Fitting a nanobody to a DUF4864 domain

A surface that mixes oily and polar side chains poses a chemical problem: covering the oily groups releases water, but any polar group buried with them needs a new partner. This site on a DUF4864 domain-containing protein from Rhodospirillales set helical methionines and a phenylalanine beside charged strands and loops. All structures and binding effects described here were predicted by computation, and none was measured.

Target sequence: MVGVIQKQLDAFQGDRAAEAFGYASPGIQQMFGTPDNFLAMVRQGYAPVYRPRSVDFRELVTREGRIVQKVLFVGPDGVPVIAEYFMQRQPDGSWRIDGCRLDRSGDESA

Starting nanobody: QVQLQESGGGLVQAGGSLRLSCAASGSKSDNYSQGWYRQAPGKQREFVAISPTQPGGAAGSVKGRFTISRDNAKNTVYLQMNSLEPEDTAVYYCNVYYFSIIYWGQGTQVTVSA

Predicted complex (target, then binder):
């Protein structure tokens, strides 16, 4: 699971949209339709994931029957944020990313 | 199941503003996100903006003219559209991705006249 996330992060570094899109689950792929839409979304809403200053893989947890990999990011603004990666096992045993939630302090939200 | 109610579309002159709303209700978890997409006639659905499950304040802008925000108390995501141009004319959809299922709104028509 960490390997899949790391490979996607590496793809973002090179703006390799098709490669990054390939690590997303079929449902996420269907929602965005194209790698370009997907990369546009990441640039817009997930700056700490798109261009992290640091990446620290944290605990793996289970929530409501879903496997979640927590990752501590420090993004371009220097603000730390916990990302929760919802992982989906594929029929062939491989893993894909089925969502990502950013968990920032509620008091600092706009 | 997640239920979405869109509002705020309509006819506006170029240079005008509209605010779209997408209220989400029903069974959902903290691990969803809400996004805005649009589809003009004869074109593919285009990503407009996303609000992470936690308010991030990061605006997904179409050329810097659109701002996304969230009212957690109402579980509603807003798309503020300023300086509208005729090419912004489209059906605007909100969605939620929840437990590997995409929930789409009905869409709201935005028409920008010259």
């Amino acid at each position: 699971m960490v390997g899949v996330i790391q490979k996607q992060l590496d793809a973002f570094q090179g703006d390799r949209a098709a490669e990054a899109f390939g690590y997303a689950s079929p449902g996420i792929q269907q929602m965005f339709g194209t790698p370009d839409n997907f990369l546009a979304m990441v640039r817009q809403g997930y700056a700490p994931v798109y261009r992290p200053r640091s990446v620290d893989f944290r605990e793996l947890v289970t929530r409501e029957g879903r496997i979640v990999q927590k990752v501590l990011f420090v993004g371009p603004d220097g603000v730390p944020v916990i990302a929760e990666y919802f992982m989906q096992r594929q029929p062939d045993g491989s893993w894909r990313i089925d969502g990502c939630r950013l968990d920032r302090s509620g008091d600092e939200s706009a | 199941q997640v239920q979405l109610q869109e509002s705020g579309g309509g006819l506006v002159q170029a240079g005008g503003s509209l605010r779209l709303s997408c209220a989400a209700s029903g069974s959902k978890s903290d691990n969803y996100s809400q996004g805005w997409y649009r589809q003009a006639p004869g074109k593919q659905r285009e990503f407009v903006a996303i609000s992470p499950t936690q308010p991030g304040g990061a605006a997904g802008s179409v050329k810097g003219r659109f701002t996304i925000s969230r009212d957690n108390a109402k579980n509603t995501v807003y798309l503020q559209m300023n300086s509208l141009e005729p090419e912004d004319t489209a059906v605007y959809y909100c969605n939620v991705y929840y437990f590997s299922i995409i929930y789409w709104g009905q869409g709201t028509q935005v028409t920008v006249s010259a």

Numbering ran sequentially along each chain rather than by an antibody scheme. Each nanobody mutant was built on and compared with the reference, the best design up to that point.

With Y97L in place, the binder was predicted to underperform the reference. Tyr97 in CDR3 had rested against target Gly27, Ile28 and Met31 while hydrogen-bonding to Asp98. Leucine offered neither ring nor hydroxyl, a plausible reason why the mutant could not be placed reliably.

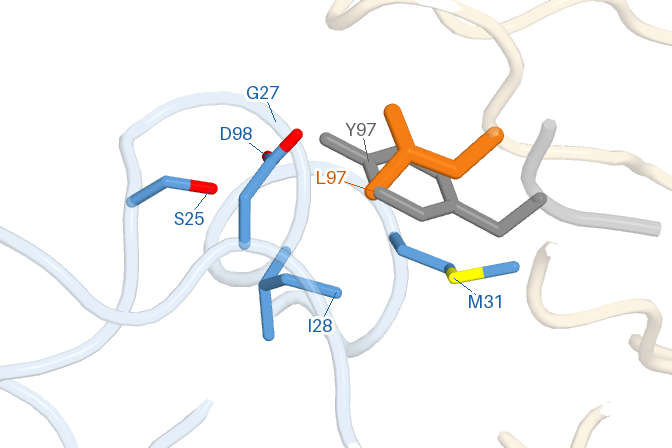
Y97L is shown with the old side chain in gray, the new in orange, and target residues including Ile28, Met31 and Asp98 in blue. Only one of the repeated predictions is pictured each time, with dashes for its possible hydrogen bonds; the description keeps to bonds found in a majority of the models.

Predicted affinity for S100K/I102T declined steeply. In CDR3, Ser100 had hydrogen-bonded to target Asp98, and Ile102 had covered target Gln30 and Met31. Lysine may have been too long despite its complementary charge, or threonine too polar, but no dependable structure emerged.

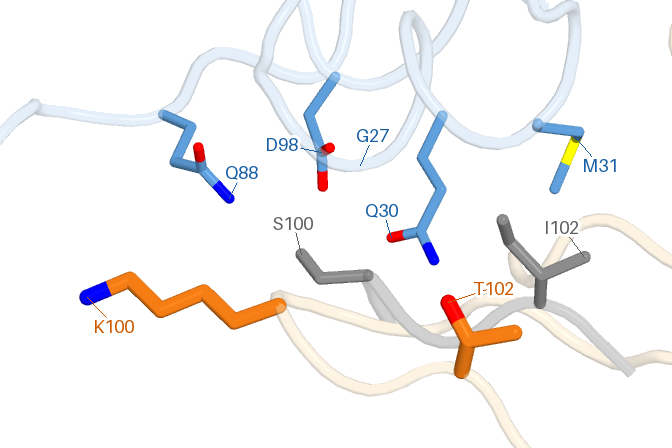
S100K/I102T is shown near target Gln30, Met31 and Asp98.

Modelling marked I50V/S100T/I102V as a much looser binder, with no settled pose. Ile50 in CDR2 had touched target Met41 and made a backbone hydrogen bond to Gln44. Shortening both isoleucines may have reduced nonpolar contact, while threonine's methyl may have crowded target Asp98.

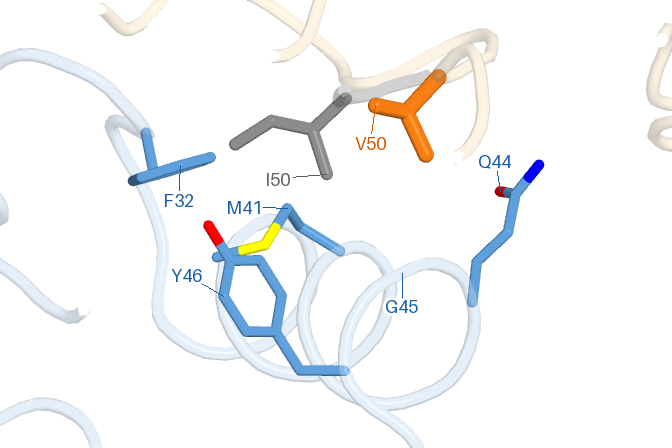
I50V is shown near target Phe32, Met41 and Gln44.

The I50Y/Y97K change seemed to hurt predicted binding. It put a bulky ring at the position facing target Met41 and a charge at the one facing Ile28 and Met31. Either could have suited these oily neighbors poorly, though the pose was too uncertain to tell.

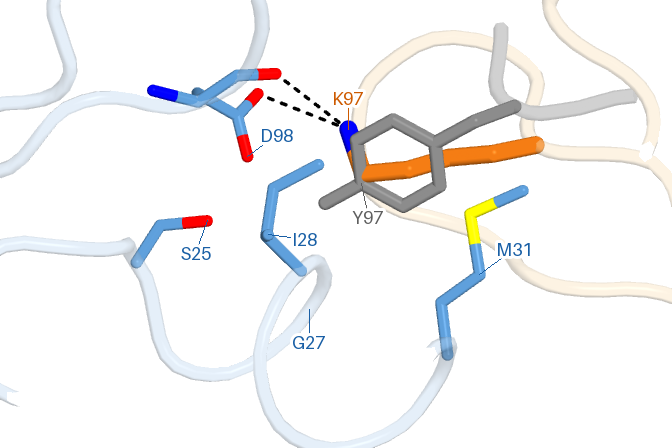
Y97K is shown near target Ile28, Met31 and Asp98.

With A59F in place, the binder was expected to roughly match the reference. Ala59 in CDR2 had grazed target Gln44, whereas phenylalanine lay against Ala40 and Met41. The binder shifted, gaining hydrogen bonds from framework Tyr37 to the target backbone but losing the bond between its Arg45 and target Asn37. Gains and losses apparently cancelled, and the edit was dropped.

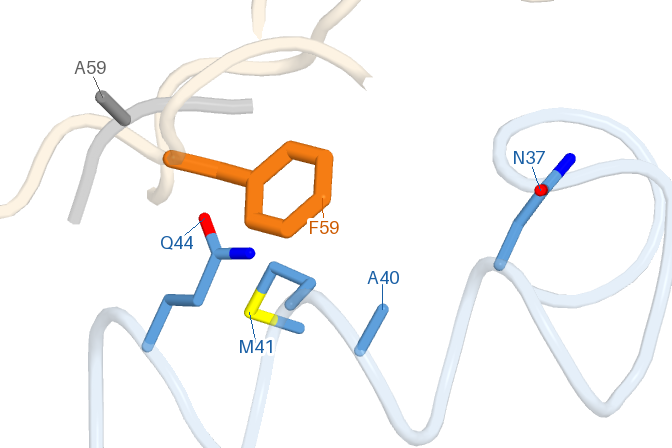
A59F is shown near target Ala40 and Met41, with the old binder laid onto the new pose.

Computed affinity for A58L/S100M fell far below the reference, and no trustworthy pose was found. Ala58 in CDR2 had made no lasting contact, so suspicion fell on Met100, which lacked serine's hydroxyl for target Asp98. Neither edit was tested alone.

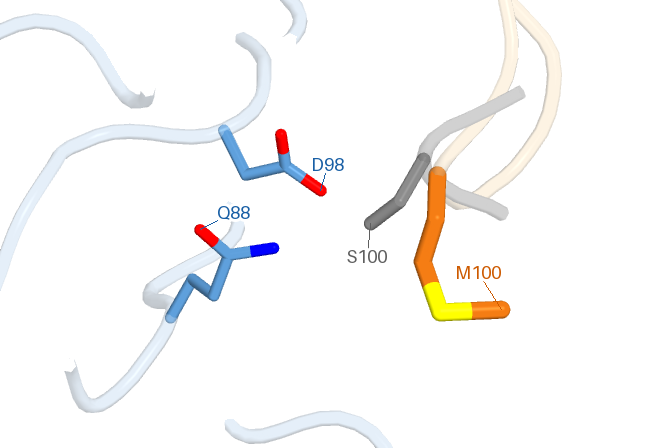
S100M is shown near target Gln88 and Asp98, with the mutant laid onto the earlier pose.

G56Q/S100A was predicted to bind more loosely, and its placement was unresolved. Gly56 in CDR2 had no regular target partner. Alanine removed the hydroxyl at position 100 without adding bulk, suggesting that the bond to target Asp98 mattered, although losing glycine's flexibility could also have contributed.

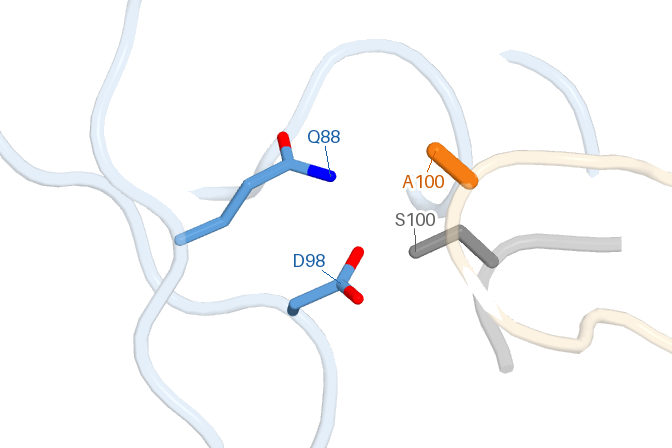
S100A is shown near target Gln88 and Asp98.

The I102V change seemed to do little to modelled binding and was not kept. Valine gave up target Gln30 but still covered Met31. This tolerance suggested that the earlier triple mutant had suffered mainly from I50V, S100T or the combination.

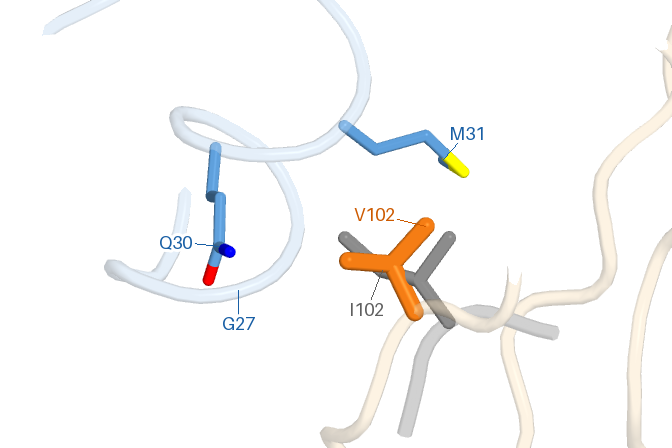
I102V is shown near target Gly27, Gln30 and Met31.

With Y32F/F99R in place, the binder was predicted to outperform the reference, and replaced it. Arg99 in CDR3 kept phenylalanine's contact with target Arg66 and added a hydrogen bond to the Glu64 backbone, as a long polar side chain could. The pose shifted, bringing binder Ile50 onto target Met31 and Phe32. Position 32 in CDR1 made no steady contact before or after, so arginine was the likelier, though unproven, contributor.

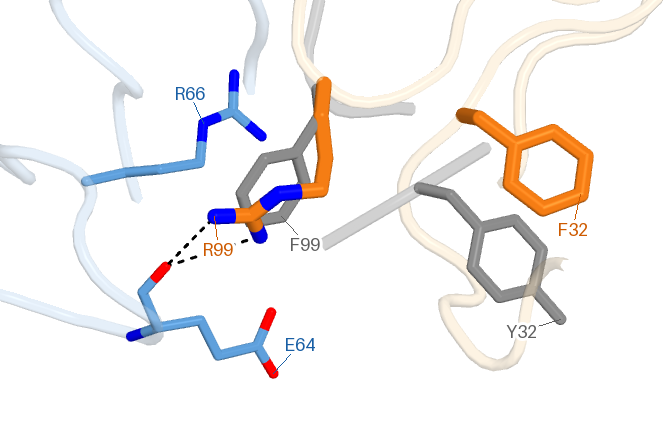
F99R and Y32F are shown with target Glu64 and Arg66.

Predicted affinity for P52L/Y97R dropped sharply from this new reference, leaving no reliable pose. Pro52 in CDR2 had leaned on target Met41. Arginine could in principle have paired with target Asp98, but was probably a poor substitute for a flat ring over Ile28 and Met31.

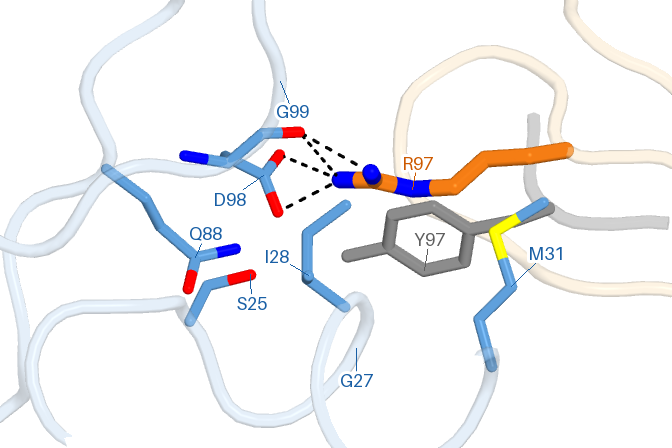
Y97R is shown near target Ile28, Met31 and Asp98.

S33I/R99N was modelled as about on par with the reference and was set aside. Position 33 in CDR1 still only skimmed the target around Met31. The shorter Asn99 lost the bond to target Glu64, while binder Pro55 gained contact with target Asp107. Either that bond was worth little or other changes compensated.

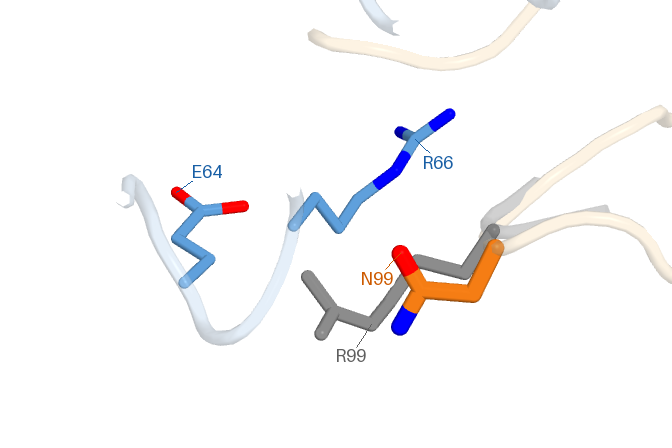
R99N is shown near target Glu64 and Arg66.

The I50F change seemed to hurt computed binding. Phenylalanine kept isoleucine's contacts with target Met31 and Phe32 and reached Met41 and Tyr46 too. However, the binder moved, separating its Pro52 from target Met41 and its Gln54 from target Tyr46. The larger ring apparently gained at its neighbors' expense.

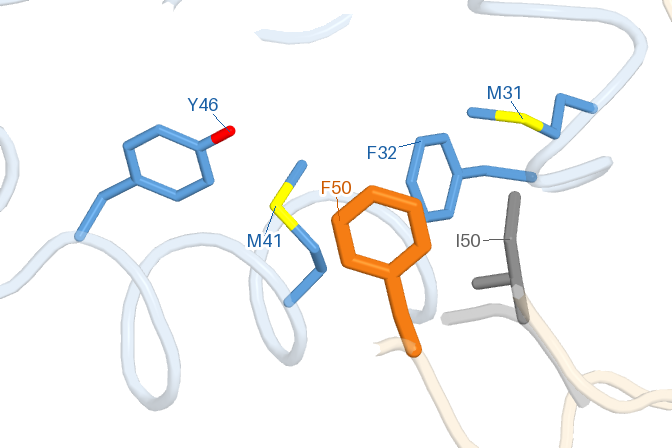
I50F is shown near target Met31, Phe32, Met41 and Tyr46.

With P52D/P55A/G57A in place, the binder was expected to outperform the reference, and these CDR2 edits were carried forward. Asp52 retained proline's contact with target Met41 and added a hydrogen bond to Tyr46. Ala55 settled against target Met41 and Gln44, where proline had only brushed Gly45, and position 57 remained in light contact. Both the new bond and a closer-fitting loop may have helped.

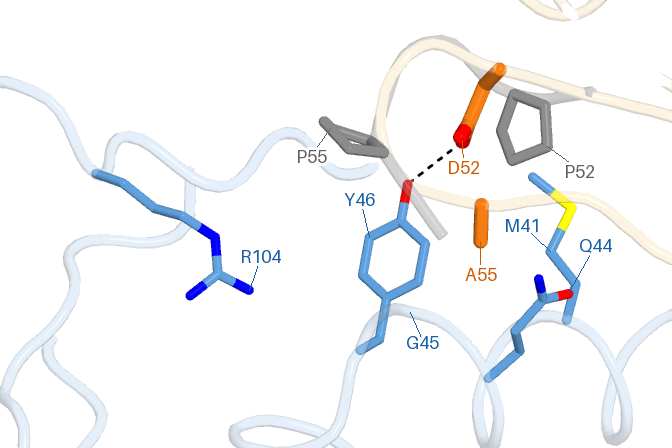
P52D and P55A are shown near target Met41, Gln44 and Tyr46.

Computed affinity for G35A/G56H/Y97L declined. Leu97 kept the contacts with target Gly27, Ile28 and Met31 but lost Asp98, and His56 lost the backbone hydrogen bond that glycine by then made to target Gln44. Position 35 in CDR1 stayed marginal. The missing polar interactions offered the simplest explanation.

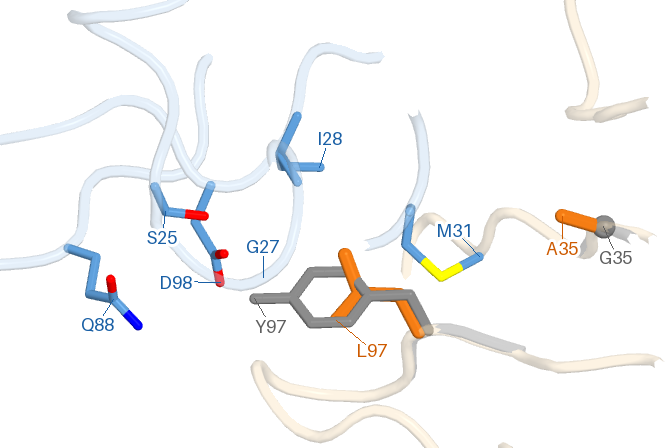
Y97L and G35A are shown near target Ile28, Met31 and Asp98.

S33L was predicted to bind more tightly and became the reference. Serine had scarcely reached target Met31, whereas leucine nestled against Met31 and Phe32, probably burying more oily surface. Isoleucine had made only glancing contact in an earlier, different background, so shape seemed to matter alongside hydrophobicity.

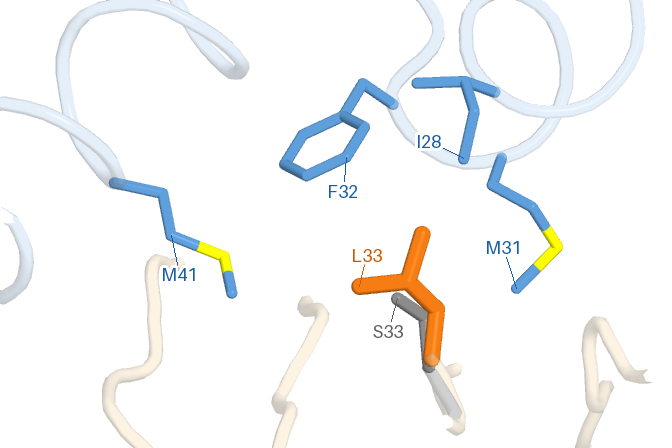
S33L is shown near target Met31, Phe32 and Met41.

The G56Y/A58Y change seemed to help predicted binding, and both edits were kept. Gly56 had only a faint contact with target Gln44 in the reference, but Tyr56 lay against it and hydrogen-bonded through both backbone and side chain. Tyr58 merely grazed target Asn37, and binder Asp30 lost a salt bridge to target Arg101. The firmer hold on Gln44 plausibly outweighed that loss.

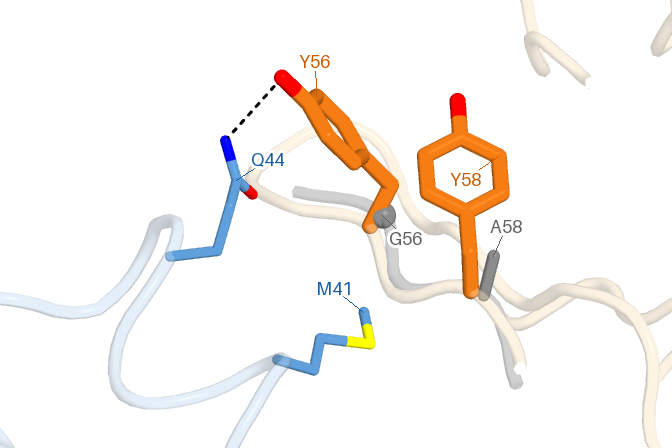
G56Y/A58Y is shown near target Met41 and Gln44.

With Y56N/I102Y in place, the binder was predicted to underperform the reference by a wide margin. Asn56 kept only the backbone bond to target Gln44. Tyr102 still met target Gln30 and Met31 but not Gly27, and binder Tyr37 lost its bond to the target Met31 backbone. Removing one ring, accommodating the other, or both could have been responsible.

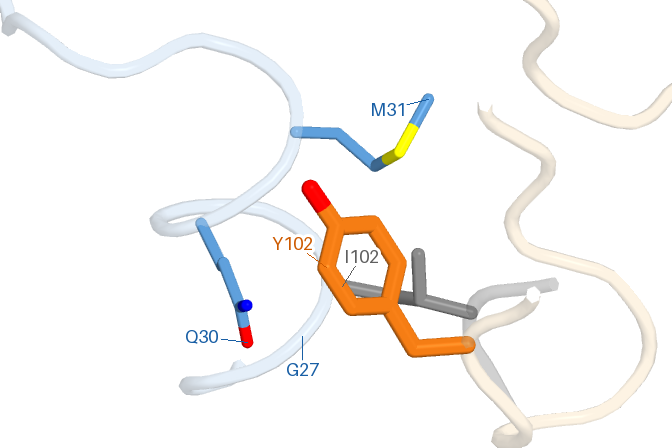
I102Y is shown near target Gly27, Gln30 and Met31.

The best design carried Y32F/S33L/P52D/P55A/G56Y/G57A/A58Y/F99R and was predicted to bind far better than the starting nanobody, with a confidently modelled interface.

Final nanobody: QVQLQESGGGLVQAGGSLRLSCAASGSKSDNFLQGWYRQAPGKQREFVAISDTQAYAYAGSVKGRFTISRDNAKNTVYLQMNSLEPEDTAVYYCNVYYRSIIYWGQGTQVTVSA

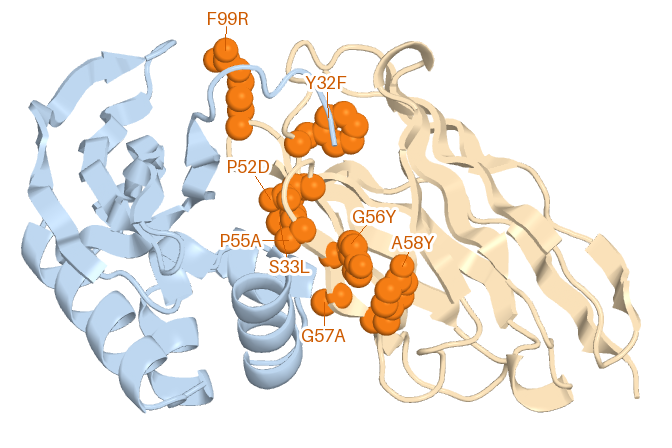
The final complex is shown with the target in pale blue, the binder in pale orange, and side chains that differ from the start as orange spheres.

Overall, the predictions favored covering target Met31, Phe32 and Met41 with aliphatic side chains, notably binder Leu33 and Ile50, flanked by framework Tyr37 and Phe47, with isoleucine or valine at 102. Around this core they favored hydrogen-bonding partners: binder Tyr97 and Ser100 for target Asp98, Asp52 for target Tyr46, and Tyr56 for target Gln44, with small alanines at 55 and 57 against target Met41. Binder Arg99 ended in a salt bridge with target Glu64, though it appeared less essential. Many of these preferences rested on combined edits.

The predictions argued against a larger ring at binder position 50 and, less directly, tyrosine at 102. Most consistently, they disfavored replacing Tyr97 or Ser100: every mutant that did so fared worse, even those offering target Asp98 a positive charge.